A binder for this face of the target must satisfy two chemistries at once. Greasy side chains (I8, F9, F21, L25, L94 and Y99 of the target) lie among acids (E5, D24, D95 and E100), so a loop that buries hydrophobic surface must also place positive charge accurately. The target was a DUF1801 domain-containing protein from Aquimarina, and the binder was a nanobody of 126 residues, numbered here sequentially along the chain. Structures and outcomes alike came from computation; no affinity was measured.

Target sequence: MNPVETYIFEQSENKQQILTFFHDLFVNQYGLTANIKWKIPTYYGKTWVTYLNPDKKKDGIHVCFVRGNELSEKHSILKAEGRKMVKSMYVDSLDKIPYEQFIDCIKEAITLDKTVKYKAPNSKK

Starting nanobody sequence: QVQLQESGGGLVQAGGSLRLSCAASERLIGIMFIGWFRQGPGKEREFAAAIRWISGDTYYADSVKGRFTISRDNDKNTVYLQMNSLKPDDTAVYYCAAMPYTVRYSYYDESEYDYWGQGTQVTVSS

Predicted structure:
């Protein structure tokens, strides 16, 4: 198994199902490159596009967009929750994924990665 | 809950063709594989073909490879099995089945498939 598959196998059964679905979608449908960074699955086009963050207490996964602040505001399924850049959607069951809305988000995020240079916000000193 | 319904079975002469359809009751979100299994008279049910839903990658039993083609239509939530060059030994009830996402899987193992259609009869005459 590759490192991402090994990571997924170590999670709860419910998290494994959710992680495997998004991994398959990102890699096999959208051609993103998978890696493990900061102890979580990370997914890249030209740059870092999205990552999967298992919740520490709940039996679900935060599906996170690195450049969430640069995506259209119409994506109501994505929440910033006080973060400057990242927006995410929480998933605890494959039945509950708002699939069409999520596909709109991932397509826009991939287009953003291909067409707009990433510029990190200024860090505080 | 996914419900599956097969159609397209019937009687055909050896050398002929049939196309089976497997229609899902809802979008196949959470389904990793759709497979076709078949059970001939007096035989155990066996794997025929499978498709990985997201990627479209296809898999076949040796006995049908080159003659059968599995395909999908995402917009219609439907999988097809095109069966060409049919032989009397292909006579069976054909079942469509769906496998949920799992990290460890064997696409040919019927015990990994949680959702099953009722089956459609294919009869190939000499």
């Amino acid at each position: 198994m590759n490192p991402v598959e090994t990571y997924i196998f170590e999670q709860s059964e419910n998290k494994q199902q959710i992680l495997t679905f998004f991994h398959d979608l990102f890699v096999n449908q959208y051609g993103l490159t998978a890696n493990i960074k900061w102890k979580i699955p990370t997914y890249y086009g030209k740059t870092w596009v999205t990552y999967l963050n298992p919740d520490k207490k709940k039996d679900g996964i935060h599906v996170c967009f690195v450049r969430g602040n640069e995506l259209s505001e119409k994506h109501s399924i994505l929440k910033a929750e006080g973060r400057k850049m990242v927006k995410s959607m929480y998933v605890d069951s494959l039945d509950k994924i708002p699939y069409e809305q999520f596909i709109d988000c991932i397509k826009e995020a991939i287009t953003l990665d291909k067409t707009v240079k990433y510029k990190a916000p200024n860090s505080k000193k | 809950q996914v419900q599956l319904q097969e159609s397209g079975g019937g009687l055909v002469q050896a050398g002929g063709s049939l196309r089976l359809s497997c229609a899902a009751s809802e979008r196949l979100i959470g389904i990793m594989f759709i497979g076709w299994f078949r059970q001939g008279p007096g035989k155990e049910r066996e794997f025929a073909a499978a498709i990985r839903w997201i990627s479209g990658d296809t898999y076949y039993a040796d006995s049908v490879k080159g003659r059968f083609t599995i395909s999908r239509d995402n917009d219609k939530n439907t999988v097809y099995l095109q069966m060409n060059s049919l032989k009397p030994d292909d006579t069976a009830v054909y079942y469509c089945a769906a496998m949920p996402y799992t990290v460890r899987y064997s696409y040919y193992d019927e015990s990994e498939y949680d959702y099953w259609g009722q089956g459609t009869q294919v009869t190939v005459s000499s």

In the starting model, the binder's first loop placed R27 in a salt bridge with target E100 and I29 against target F21 and Y99. In the second loop, R52 paired with target D24, and I54 covered target D24, L25 and Q29. In the third, Y101 lay on target T20, F21 and D24 with a hydrogen bond to D24, V103 met target I8, F9 and Q16, and R104 rested on target F9. Below, "parent sequence" means the best design at that point; a mutant replaced it only when predicted to bind better.

One mutant combined G to L at position 30, R to S at position 52 and T to V at position 102. G30 had only slight contact with target F21 and L94, R52 held the salt bridge to target D24, and T102 grazed target T20. Binding after these substitutions was predicted to be much weaker, and the parent sequence was kept. The model found no reliable placement for the mutant. Loss of the charge facing D24 may have contributed, though the three effects cannot be separated.

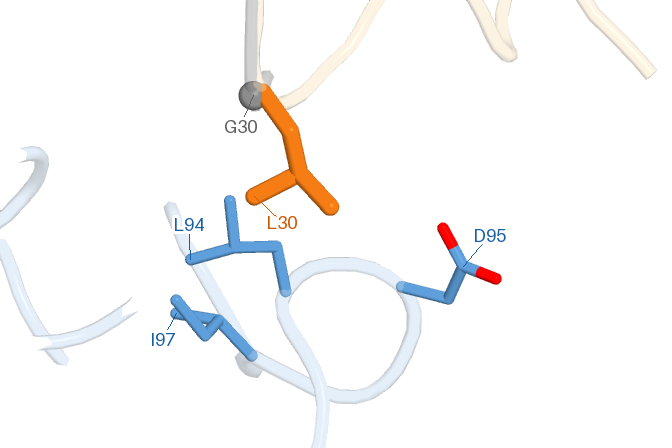
G to L at position 30, with the old side chain gray, the new one orange and target residues L94, D95 and I97 blue, the mutant laid onto the earlier pose. The close-ups each come from a single predicted structure, whose polar contacts are dashed; a bond that most other predictions lack is treated as absent in the text.

The next mutant carried I to Q at position 54, where isoleucine covered target D24, L25 and Q29, and V to M at position 103, where valine met target I8, F9 and Q16. The double variant was predicted to bind much less strongly, and the parent sequence stood. No dependable complex was modelled, so the contacts do not show which substitution was responsible.

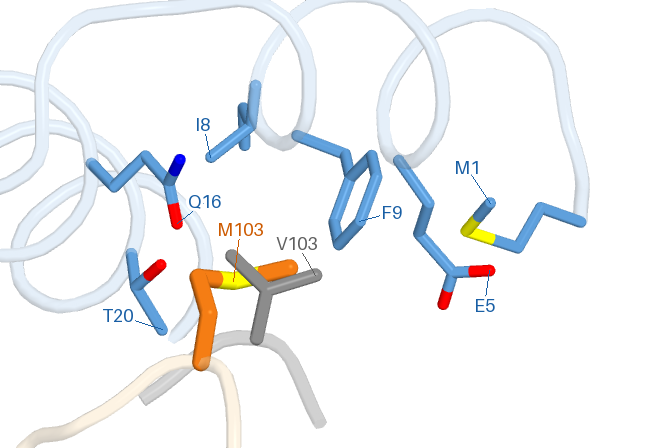
V to M at position 103, with target residues M1, E5, I8, F9, Q16 and T20.

Another mutant joined I to V at position 29, E to S at position 112 and D to K at position 114. I29 lay against target F21 and Y99; neither acid had a lasting contact with the target. With these substitutions, the binder was expected to bind about as tightly, and the parent sequence was retained. V29 now touched target L94 instead. One small hydrophobic side chain probably served much like the other here.

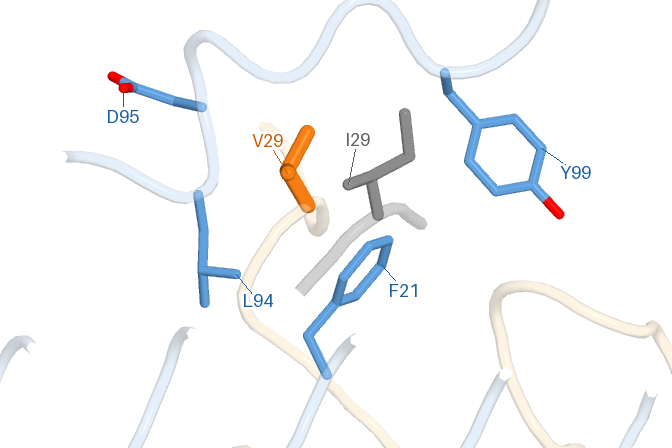
I to V at position 29, with target residues F21, L94, D95 and Y99.

G to S at position 30, V to E at position 103 and R to L at position 104 were then combined. The glycine barely met target F21 and L94, V103 packed against target I8, F9 and Q16, and R104 lay on target F9. Annotation for the binder: the three substitutions were predicted to make it bind the target far worse, so none was carried forward. The interface could not be modelled with confidence. A negative charge at 103, near greasy I8 and F9, is a plausible contributor.

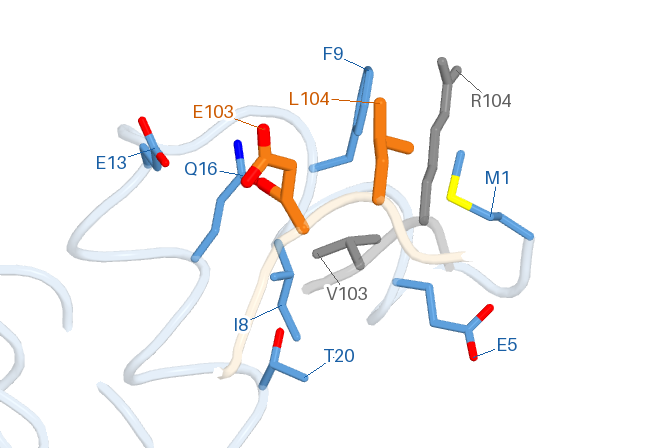
V to E at position 103 and R to L at position 104, with target residues M1, E5, I8, F9, E13, Q16 and T20.

A further mutant had R to Y at position 52, S to Y at position 55 and R to I at position 104. R52 paired with target D24, S55 had marginal contact with target N28, and R104 covered target F9. The substitutions yielded a binder predicted to grip the target far less firmly than the parent sequence, which remained in place. Its docking was unresolved. Two positive charges had gone from a binder facing several acids, which may have mattered.

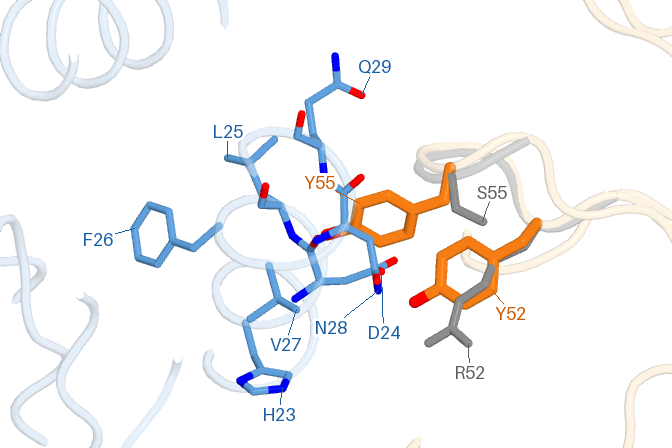
S to Y at position 55 and R to Y at position 52, laid onto the earlier pose, with target residues H23, D24, L25, F26, V27, N28 and Q29.

R to H at position 104 was tested alone, replacing the arginine that lay on target F9. Binding after this substitution was predicted to be weaker, and the parent sequence was unchanged. No trustworthy contacts were available for H104. Histidine is shorter than arginine and usually uncharged at neutral pH, so it was probably a poor stand-in.

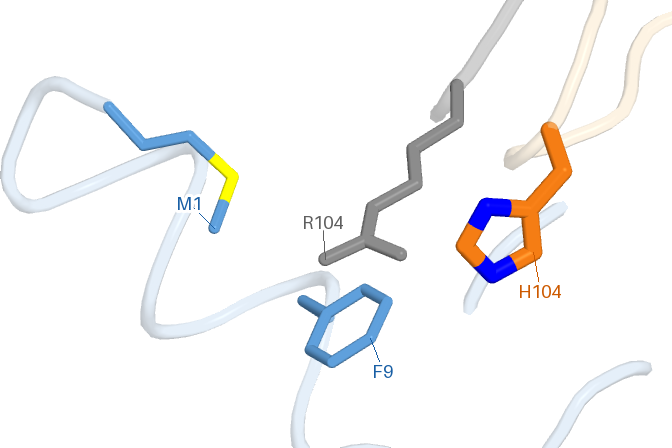
R to H at position 104, with target residues M1 and F9.

R to L at position 27, R to K at position 52 and Y to M at position 101 came together. R27 bridged to target E100, R52 bridged to target D24, and Y101 covered target T20, F21 and D24 while hydrogen bonding to D24. The triple variant was predicted to bind much less strongly, and the parent sequence was kept. The complex was not modelled reliably. Losing the charge at 27 and the aromatic ring at 101 could both have hurt; the share of each is unknown.

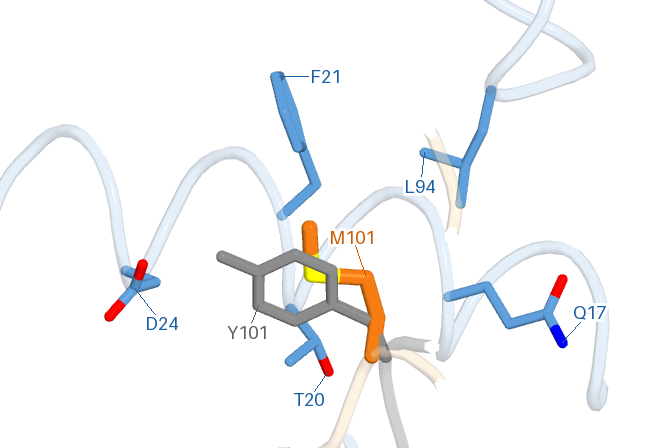
Y to M at position 101, with target residues Q17, T20, F21, D24 and L94.

I to N at position 54, V to R at position 103 and R to L at position 104 were also combined. I54 packed on target D24, L25 and Q29, V103 on target I8, F9 and Q16, and R104 on target F9. With these substitutions, the binder was expected to bind much less tightly, and the parent sequence was retained. No clear docking emerged. Arginine at 103 would have put charge beside I8 and F9, one possible cause among three.

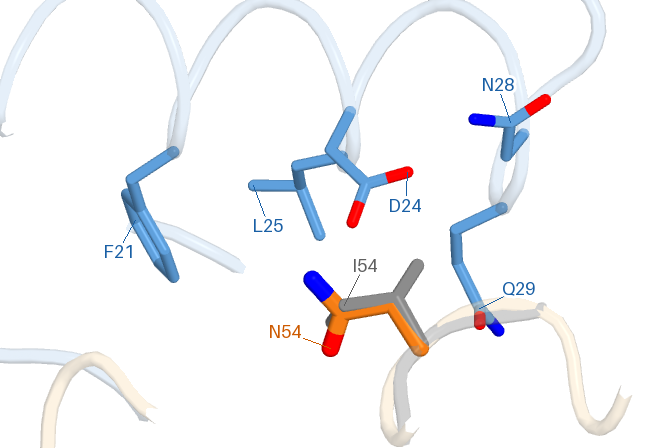
I to N at position 54, laid onto the earlier pose, with target residues F21, D24, L25, N28 and Q29.

Y to R at position 101 was a single substitution, removing the ring that lay on target T20, F21 and D24 and hydrogen bonded to D24. Annotation for the binder: Y to R was predicted to make it bind the target far worse, and the parent sequence stood. The arrangement was again unresolved. Attraction between arginine and D24 apparently did not compensate for the lost aromatic side chain.

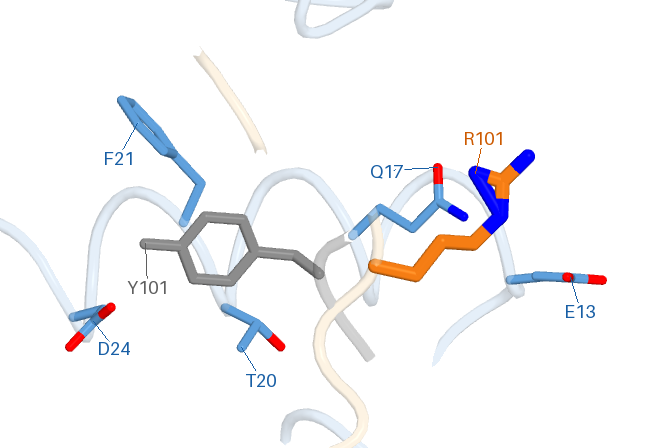
Y to R at position 101, laid onto the earlier pose, with target residues E13, Q17, T20, F21 and D24.

T to Q at position 102 was paired with V to L at position 103. T102 only grazed target T20, while V103 met target I8, F9 and Q16. The pair yielded a binder predicted to grip the target far more firmly, and both substitutions entered the parent sequence. Q102 still only grazed T20; L103 contacted target E5, I8 and F9. The larger hydrophobic side chain at 103 probably suited this greasy patch better, although the pair was not separated.

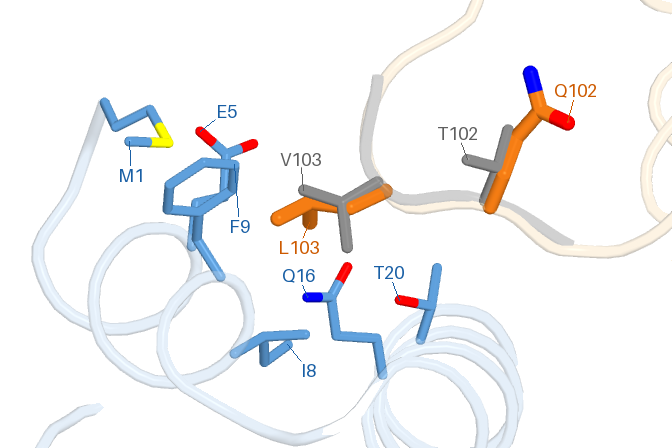
V to L at position 103 and T to Q at position 102, with target residues M1, E5, I8, F9, Q16 and T20.

On this new parent, R to M at position 27, I to V at position 54 and L to Y at position 103 were combined. R27 bridged to target E100, I54 covered target D24, L25 and Q29, and L103 packed on target E5, I8 and F9. Binding after these substitutions was predicted to be much weaker, and the parent sequence was unchanged. Contacts could not be assigned. The missing charge opposite E100 may have contributed, but no single change can be blamed.

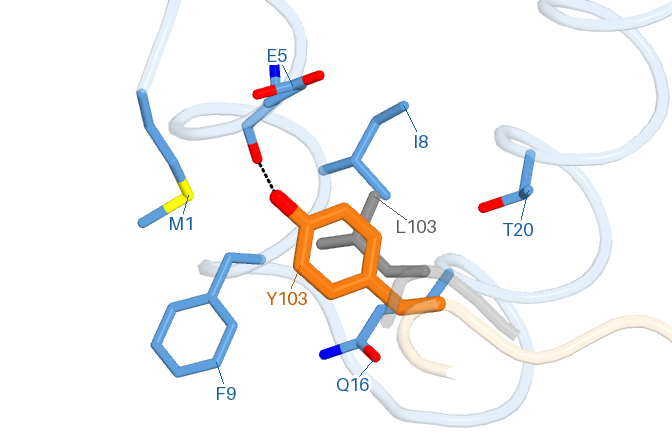
L to Y at position 103, with target residues M1, E5, I8, F9, Q16 and T20.

Another mutant bore M to R at position 32, Q to T at position 102 and L to P at position 103. M32 and Q102 each made marginal contact with target T20, and L103 packed on target E5, I8 and F9. The triple variant was predicted to bind much less strongly, and the parent sequence remained. The model gave no settled interface. Proline is smaller than leucine and restricts the backbone, a possible but unisolated cause.

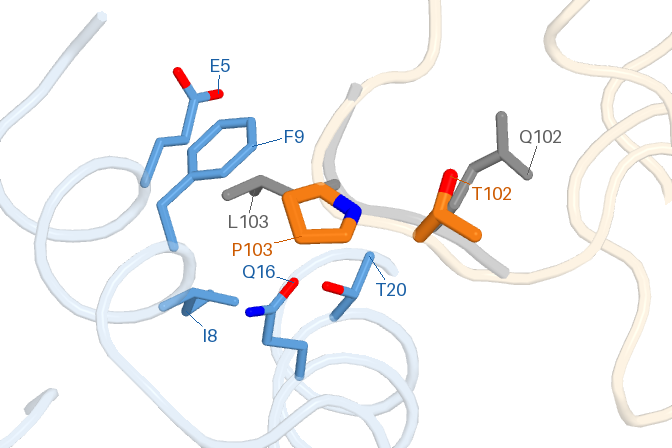
L to P at position 103 and Q to T at position 102, with target residues E5, I8, F9, Q16 and T20.

Y to E at position 101 was made alone. The tyrosine now packed on target T20, F21, D24 and L94 and hydrogen bonded to D24. With Y to E, the binder was expected to bind much less tightly, so the tyrosine was kept. No reliable complex was obtained. Glutamate lacks the ring and brings negative charge towards D24, which likely repelled it.

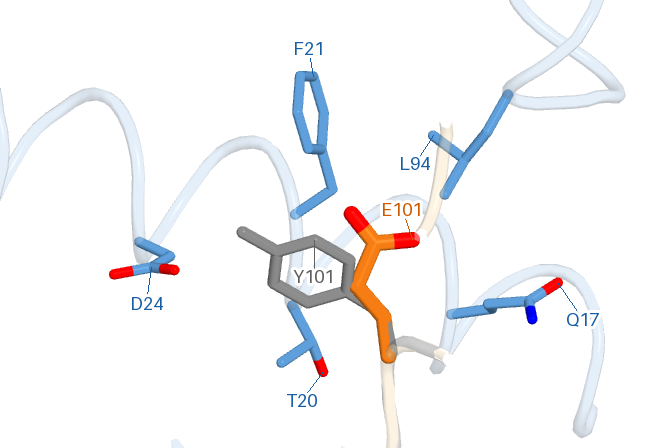
Y to E at position 101, laid onto the earlier pose, with target residues Q17, T20, F21, D24 and L94.

L to M at position 103 was also tested alone, at the residue packed on target E5, I8 and F9. Annotation for the binder: L to M was predicted to make it bind the target worse, and leucine stayed in the parent sequence. M103 touched the same three target residues, so the contacts do not explain the loss.

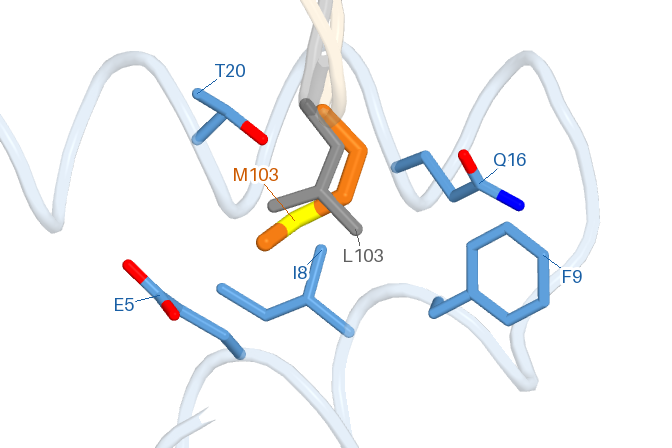
L to M at position 103, with target residues E5, I8, F9, Q16 and T20.

I to Q at position 54, by itself, replaced the side chain covering target D24, L25 and Q29. It yielded a binder predicted to grip the target far less firmly, and the parent sequence kept isoleucine. Q54 hydrogen bonded to target Y99 and packed on it, but no longer covered the other three. One polar contact probably did not repay that loss.

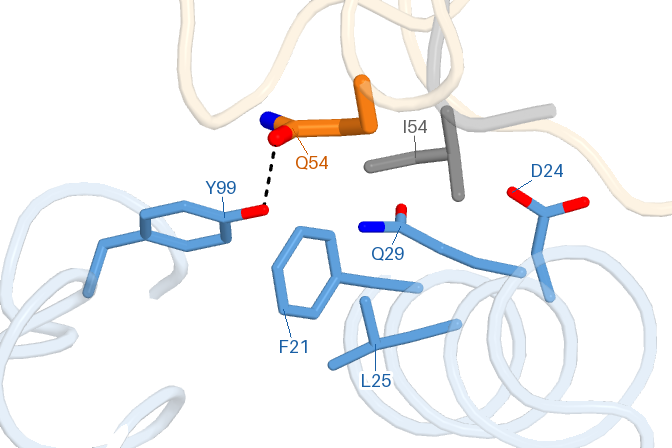
I to Q at position 54, with target residues F21, D24, L25, Q29 and Y99.

G to T at position 30 was a single substitution at a glycine that only brushed target L94. Binding after G to T was predicted to be stronger, and T30 joined the parent sequence. T30 packed on target L94 and Y99, and the binder's I54 additionally reached target F21. Threonine's small side chain, with its methyl group, probably filled space that glycine left empty.

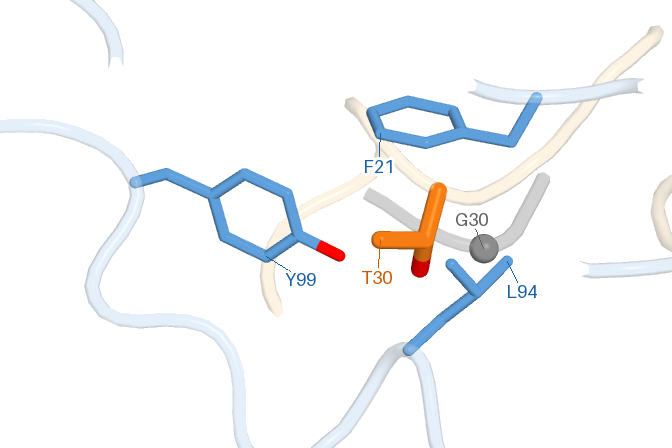
G to T at position 30, with target residues F21, L94 and Y99.

I to L at position 31, I to Q at position 54 and L to M at position 103 were then combined. I31 had no steady target contact, I54 packed on target F21, D24, L25 and Q29, and L103 on target E5, I8 and F9. The triple variant was predicted to bind more strongly, and all three substitutions were adopted. The binder shifted on the target. Q54 kept its four packing partners and its side chain hydrogen bonded to the backbone of F21 and L25; M103 moved to E5, I8, T20 and H23. R27 exchanged its salt bridge with E100 for contacts with D95, and Y101 lost its contact with D24. The new docking may be what let Q54 and M103 fit, but the predicted gain belongs to the combination.

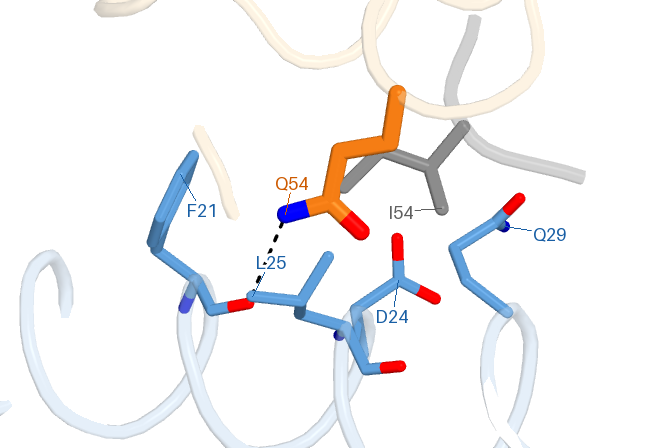
I to Q at position 54, with target residues F21, D24, L25 and Q29.

That triple mutant was the best design overall, predicted to bind far more strongly than the starting nanobody. It carried T30, L31, Q54, Q102 and M103.

Final nanobody sequence: QVQLQESGGGLVQAGGSLRLSCAASERLITLMFIGWFRQGPGKEREFAAAIRWQSGDTYYADSVKGRFTISRDNDKNTVYLQMNSLKPDDTAVYYCAAMPYQMRYSYYDESEYDYWGQGTQVTVSS

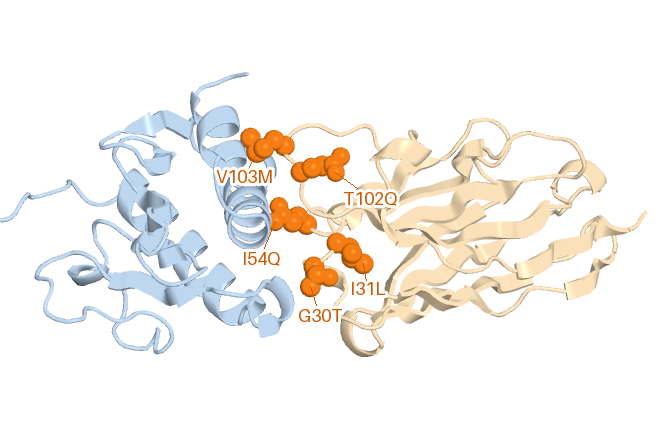
The whole final complex, target pale blue and binder pale orange, with the side chains that differ from the start shown as orange spheres.

For this target, the predictions favor a binder that keeps an aromatic tyrosine at position 101, against target T20, F21 and L94: arginine and glutamate each failed there alone. They also favor arginine at 104, which reached a salt bridge with target E5 in the final model; histidine alone was worse. Arginines at 27, beside target D95, and at 52, paired with target D24, look valuable, but their replacements were tested only in combinations. Position 30 wants a small side chain that can touch target L94, and threonine was the one supported by itself. Position 29 needs a modest hydrophobic residue, with valine apparently tolerated. Position 103 suits a flexible, leucine-like or unbranched hydrophobic side chain over target E5 and I8; charged residues, tyrosine and proline there appeared only in failed combinations. Positions 54 and 103 depend on context: glutamine and methionine lost when introduced singly, and lost together in the starting design, yet both belonged to the best design once the docking had shifted. They are best judged together with their surroundings. Added negative charge near D24 or D95 is best avoided, and the binder's own E26, close to D95 in the final model, remains a possible weakness.